The binder covers a patch of β-strands and adjoining loops on an archaeal PRC-barrel domain-containing protein. Valine, alanine and tryptophan side chains give the patch a nonpolar centre, and acidic residues lie around it. The binder is a nanobody, numbered sequentially rather than by an antibody scheme.

Target: MSAVNPTVFHMLERLVGKRVLAVINRDFGYEGLLAVVSHEPPGVWLTESEAVILRSTVVSPIPQIVNREPKGDIFLHLDAIQRLESVSEGKPSARR

Starting nanobody: EVQLVESGGGLVQAGGSLRLSCVASGITVSEEPLAWYRQPPGNERDWVATIFLEYTTYADSVKGRFTVSRDNAKNTLYLQMNSLEPEDTATYYCWDMRKRIWGQGTLVTVSS

All structures and effects on binding are inferred by computation, not measured.

Initially, the binder's CDR2 lies across the target's Ala35 to Ser38, Trp45 and Thr47. The binder's Arg98 (CDR3) and Lys63 (framework) form salt bridges with target Asp73 and Glu13, respectively. Each candidate is compared with the baseline, the best design so far, and every edit is in the binder.

## Candidate 1

Tyr55 to Thr with Thr57 to Leu, both in CDR2, seems not to matter for predicted binding. Tyr55 originally rests against target Val36, Ser38 and Trp45, while Thr57 contacts Glu13, Val36 and Val37 and hydrogen-bonds to the Val37 backbone. The candidate docks differently: Thr55 only grazes target Trp45 and Asp73, and Leu57 meets Pro41, Trp45 and Phe75. These new nonpolar contacts may offset the losses. The baseline stays.

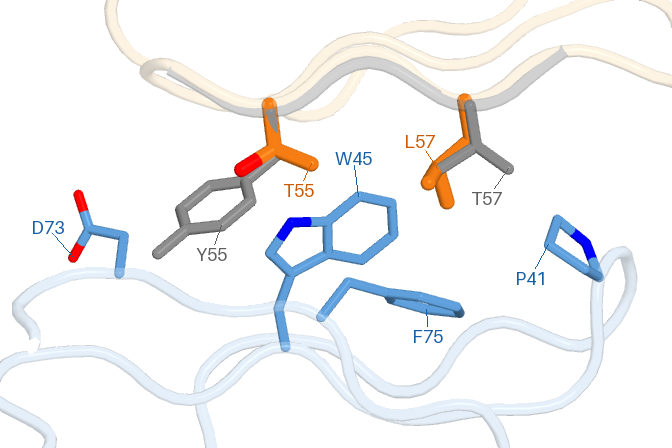
Tyr55 to Thr and Thr57 to Leu near target Pro41, Trp45 and Phe75, with the old binder laid onto the new pose (old side chains gray, new orange, target blue). Only one of the repeated predictions is pictured each time, with dashes for its possible hydrogen bonds; some don't hold up in repeat predictions, and the text doesn't count them.

## Candidate 2

With Thr50 to Phe and Tyr55 to Leu in CDR2, predicted affinity falls sharply. No reliable pose emerges. Thr50 sits against target Ala35 and Val36, where a phenyl ring may be too large, and leucine lacks the aromatic face that Tyr55 offers this surface.

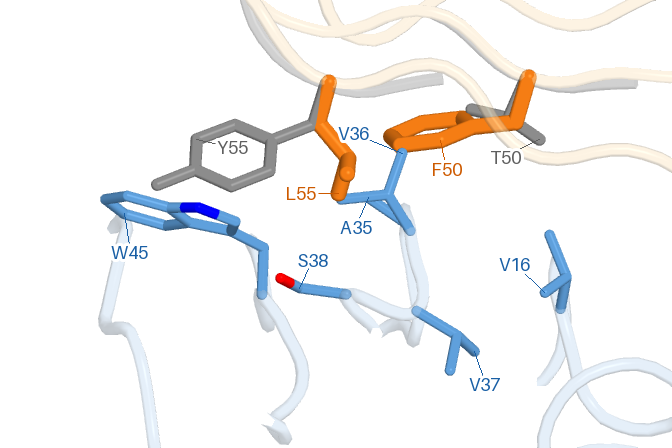
Thr50 to Phe and Tyr55 to Leu, overlaid on the baseline pose near target Ala35, Val36 and Trp45.

## Candidate 3

Phe52 to Asn with Tyr55 to Trp appears to impair modelled binding severely. In CDR2, Phe52 lies against target Trp45, Thr47 and Asp73. A small amide would cover less of this surface, and tryptophan may crowd position 55, but the placement is too uncertain to tell.

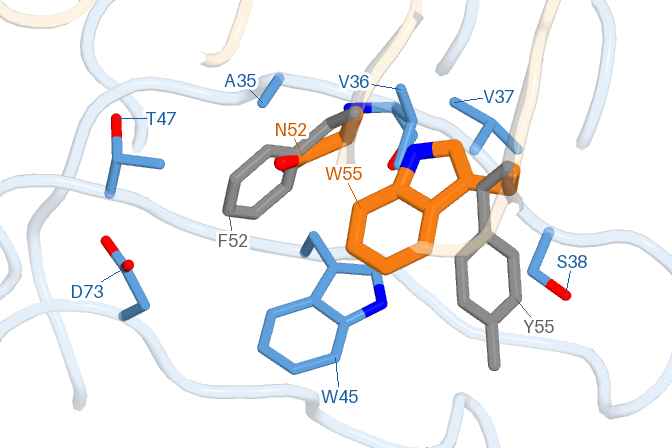
Phe52 to Asn and Tyr55 to Trp, overlaid on the baseline pose near target Val36, Trp45 and Thr47.

## Candidate 4

The sequence containing Thr57 to Val and Arg100 to Val is predicted to bind more loosely. Its docking is unresolved. Valine keeps threonine's shape but lacks the hydroxyl that probably bonds to the target's Val37 backbone. Arg100, in CDR3, only brushes target Leu33, though losing its charge could matter near acidic residues.

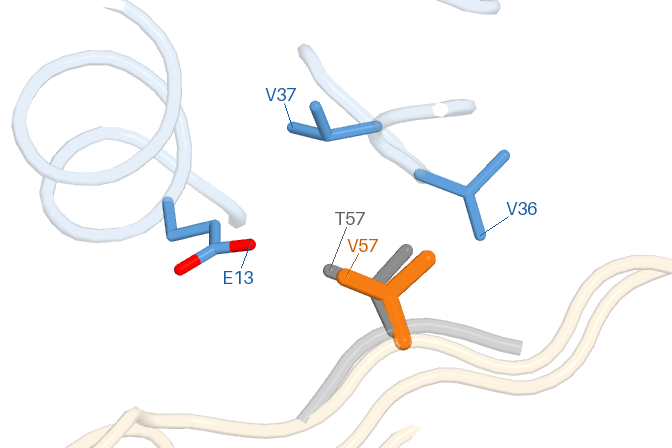
Thr57 to Val, overlaid on the baseline pose near target Glu13, Val36 and Val37.

## Candidate 5

On this prediction, Thr50 to Arg, Ile51 to Thr, Thr57 to Arg and Tyr58 to Phe would together weaken binding. The model settles on no dependable pose. Ile51 and Tyr58 scarcely reach target Val36 and Glu13, respectively, so suspicion falls on the long, charged arginines, which replace compact residues lying against the target strand.

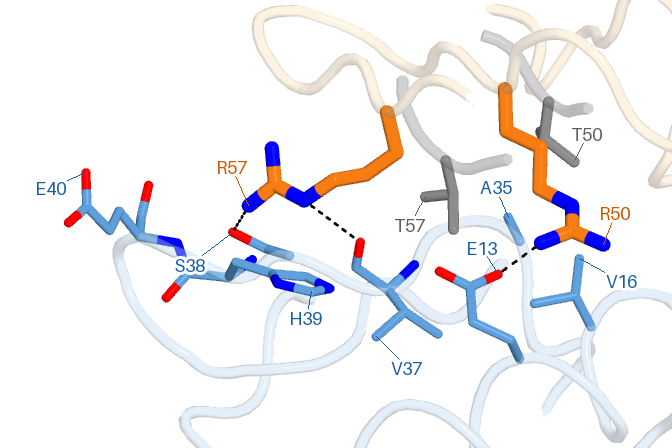
Thr50 to Arg and Thr57 to Arg near target Val16, Ala35 and Val37.

## Candidate 6

Thr57 to Ser with Arg100 to Lys helps predicted binding. Ser57 keeps the hydrogen bond to the target's Val37 backbone while shedding threonine's packing against Glu13, Val36 and Val37. Lys100 lightly touches target Glu48 instead of Leu33, and the binder's Thr50 loses its packing on Val36. The contacts do not clearly explain the gain, but suggest that the methyl group at 57 is dispensable. Both edits enter the baseline.

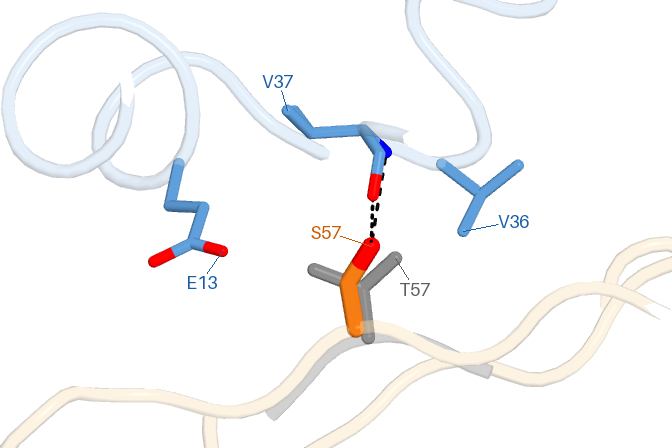
Thr57 to Ser near target Glu13, Val36 and Val37.

## Candidate 7

Phe52 to Leu with Thr56 to Arg seems to hurt predicted binding. Phe52 spans target Val36, Trp45, Thr47 and Asp73, whereas leucine retains only Trp45. Arg56 finds no lasting partner, where threonine skimmed Val36 and Val37. Although the binder's Thr50 regains Val36, the reduced coverage at 52 plausibly outweighs this.

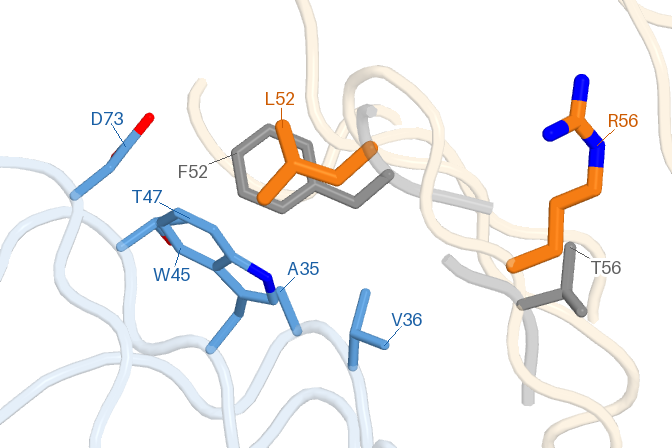
Phe52 to Leu and Thr56 to Arg near target Val36, Trp45, Thr47 and Asp73.

## Candidate 8

With Phe52 to Ile, Leu53 to Phe, Tyr55 to Arg and Tyr58 to Lys, predicted affinity drops steeply. No credible pose remains. Positions 52, 53 and 55 all contact target Trp45 in the baseline, so reshaping them together may disrupt the fit around its ring. Position 58 is peripheral.

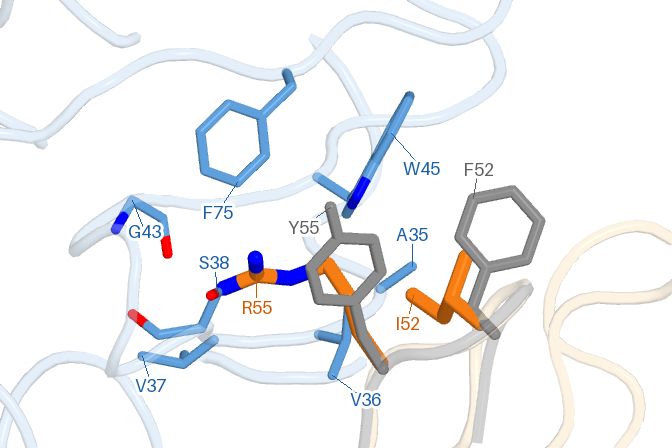
Phe52 to Ile and Tyr55 to Arg, overlaid on the baseline pose near target Val36, Ser38 and Trp45.

## Candidate 9

Tyr55 to Ile with Lys100 to Asp appears to impair modelled binding. The pose is uncertain. Isoleucine removes the flat ring lying on target Val36, Ser38 and Trp45, and aspartate puts a negative charge near target Glu48. Either could account for the loss.

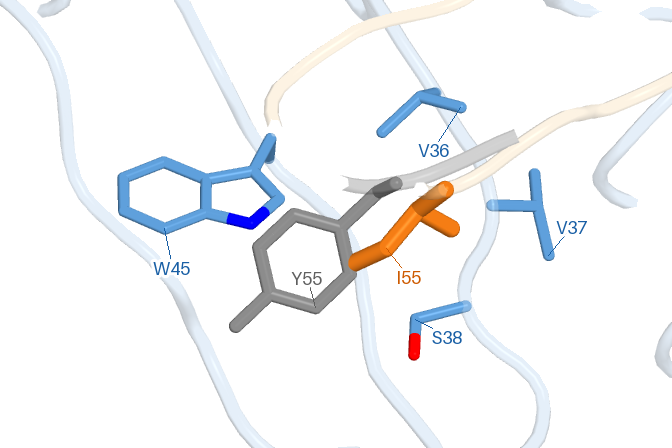
Tyr55 to Ile near target Val36, Ser38 and Trp45.

## Candidate 10

The sequence containing Phe52 to Met and Ser57 to Arg is expected to bind less tightly. It cannot be placed reliably. Methionine is nonpolar but lacks a rigid ring, and arginine removes the small hydroxyl residue bonded to the target's Val37 backbone.

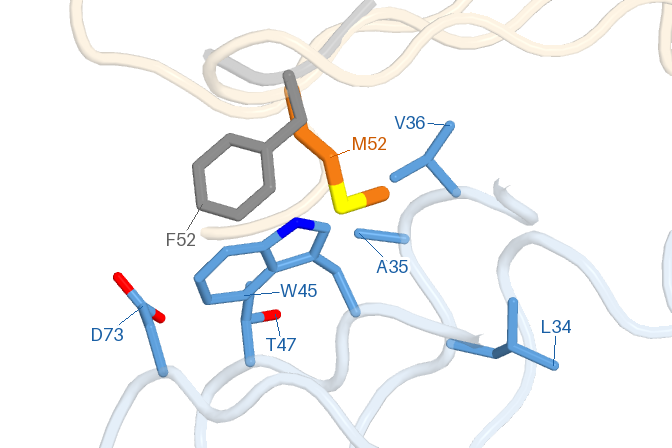
Phe52 to Met, overlaid on the baseline pose near target Val36, Trp45 and Thr47.

## Candidate 11

On this prediction, Leu53 to Gln, Glu54 to Gly, Tyr55 to His and Thr56 to Val would make binding much stronger. Gln53 preserves the contact with target Trp45. His55 gives up Trp45 but stays on Val36 and Ser38 and adds a hydrogen bond to Ser38. Val56, like threonine, only skims the strand. Neither residue at 54 holds a contact, but glycine may ease the CDR2 turn and removes a negative charge from a binder facing an acidic rim.

Elsewhere, the binder's Phe52 gains target Ala35, and its Arg98 stops packing against Glu48. No edit can be credited alone, and all four join the baseline.

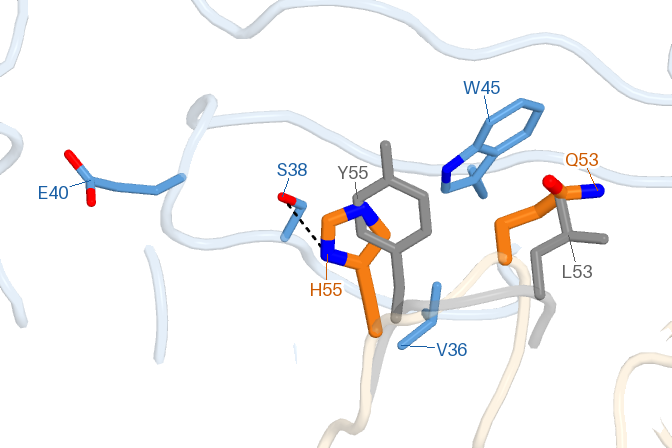
Leu53 to Gln and Tyr55 to His near target Val36, Ser38 and Trp45.

## Candidate 12

Thr50 to Ile, Phe52 to Leu, Val56 to Asp and Lys100 to Tyr together hurt predicted binding greatly. No pose is convincing. Lys100 now forms a salt bridge with target Glu48, which tyrosine cannot keep, and Leu52 may again cover too little. Ile50 adds bulk beside target Ala35, and Asp56 brings charge near Val36 and Val37.

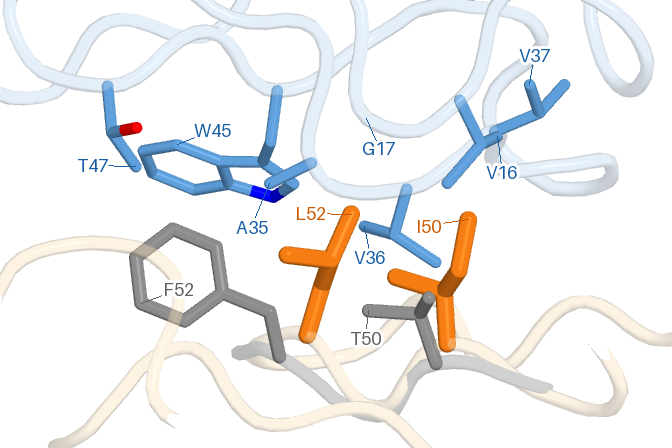
Thr50 to Ile and Phe52 to Leu, overlaid on the baseline pose near target Val16, Ala35 and Trp45.

## Candidate 13

Phe52 to Asp with Tyr58 to Asp seems very damaging to predicted binding. The docking is indeterminate. Besides removing the central ring, the edits would put carboxylates near target Asp73 and Glu13, respectively, where repulsion is likely.

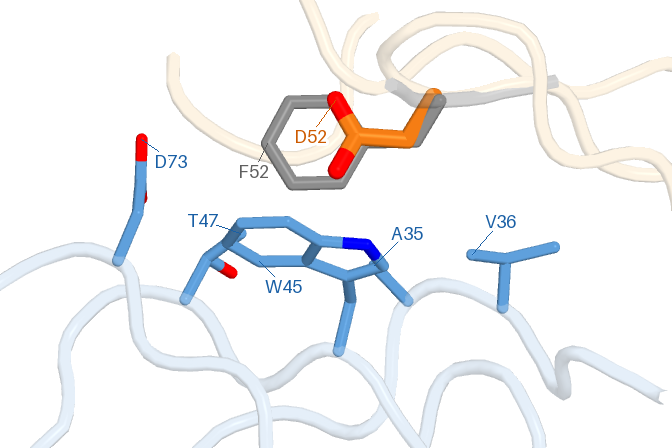
Phe52 to Asp, overlaid on the baseline pose near target Trp45, Thr47 and Asp73.

## Candidate 14

With Gln53 to Leu and Met97 to Ile, predicted affinity falls sharply. No trustworthy pose results. Leucine restores the starting residue beside target Trp45. Met97, in CDR3, lies on target Leu33 and Ala35, which the shorter, branched isoleucine may fit poorly.

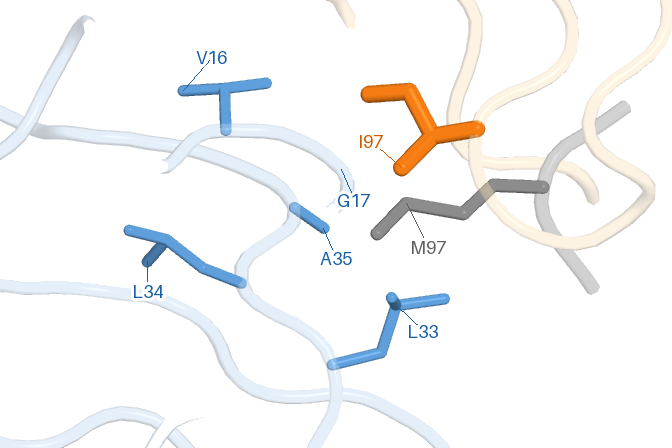
Met97 to Ile near target Gly17, Leu33 and Ala35.

## Candidate 15

Val56 to Leu with Met97 to Ile appears to impair modelled binding severely. The pose is again unresolved. Val56 makes only glancing contact with target Val36 and Val37. Ile97, shared with the previous candidate, is the likelier cause, although it is never tested alone.

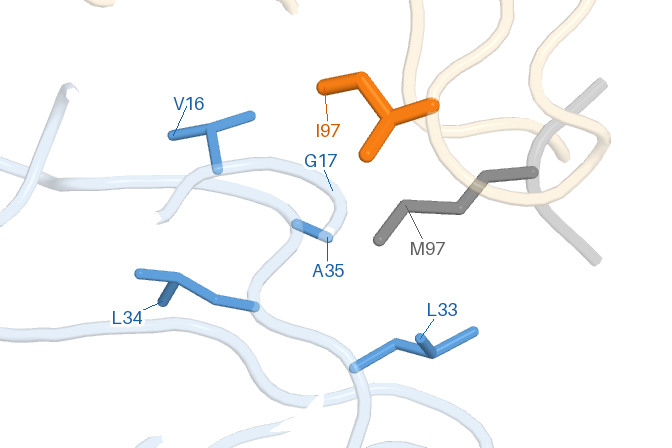
Met97 to Ile near target Val16, Leu33 and Ala35.

## Candidate 16

The sequence containing Phe52 to Asn and Arg98 to Leu is predicted to bind far more loosely. No stable placement is found. Both original residues contact target Asp73, and the edits remove the ring's broad packing along with the arginine's salt bridge.

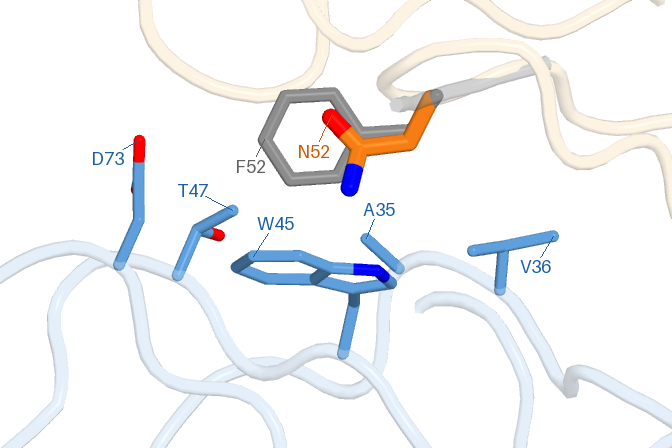
Phe52 to Asn, overlaid on the baseline pose near target Trp45, Thr47 and Asp73.

## Candidate 17

On this prediction, Glu31 to Asp with Thr50 to Asn would strengthen binding. Thr50 only brushes target Val16, Ala35 and Val36, whereas Asn50 rests against Val16 and hydrogen-bonds to the Ala35 backbone. The binder's Asp60 also no longer lies close to the like-charged target Glu13. Position 31, in CDR1, has no steady contact before or after, so Asn50 is the more plausible contributor. Both edits are kept.

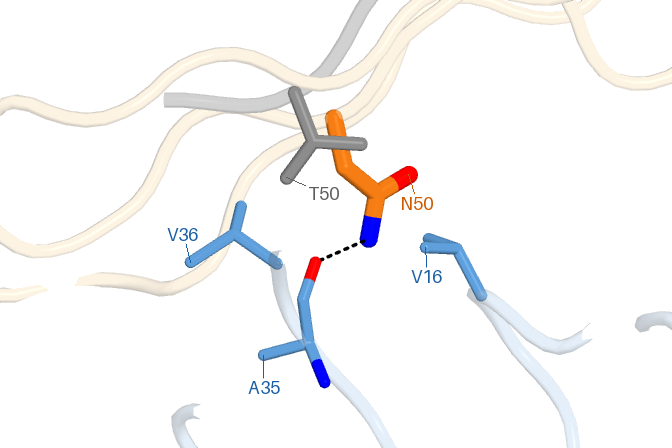
Thr50 to Asn near target Val16, Ala35 and Val36.

## The resulting design

Candidate 17 is the best overall, with a confidently modelled interface and much stronger predicted binding than the start. It carries Asp31, Asn50, Gln53, Gly54, His55, Val56, Ser57 and Lys100.

Final nanobody: EVQLVESGGGLVQAGGSLRLSCVASGITVSDEPLAWYRQPPGNERDWVANIFQGHVSYADSVKGRFTVSRDNAKNTLYLQMNSLEPEDTATYYCWDMRKKIWGQGTLVTVSS

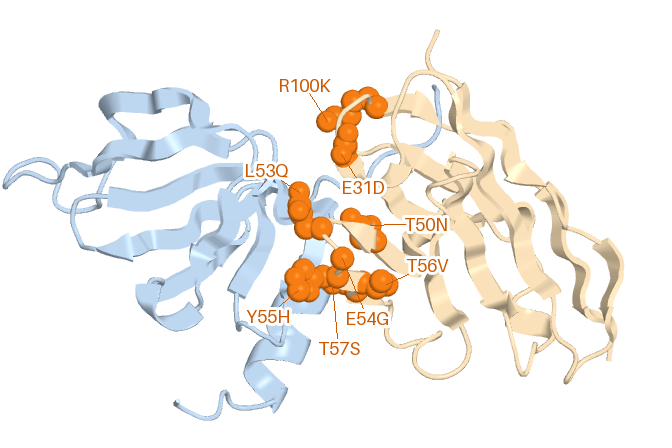
The final complex, with the target pale blue, the binder pale orange and the changed side chains as orange spheres.

The predictions favor a nonpolar centre flanked by compact hydrogen-bonding residues. The binder's Phe52 covers target Ala35, Val36, Trp45, Thr47 and Asp73, and Met97 reaches Gly17, Leu33 and Ala35. Asn50 and Ser57 bond to the target backbone at Ala35 and Val37, while His55 offers a small polar ring to Val36 and Ser38, and Gln53 lies on Trp45.

At the rim, complementary charges are favored: binder Lys63, Arg98 and Lys100 pair with target Glu13, Asp73 and Glu48, and binder Asp60 with target Arg14. The binder's Pro33 and Trp47 add packing on target Thr47 and Val16, and its Trp95 and Trp102 on Pro92.

The predictions disfavor replacing Phe52 or Arg98, isoleucine at 97, bulky side chains at 50, arginine at 57 and acidic residues facing the target's carboxylates. Because every candidate combines edits, these preferences remain inferences.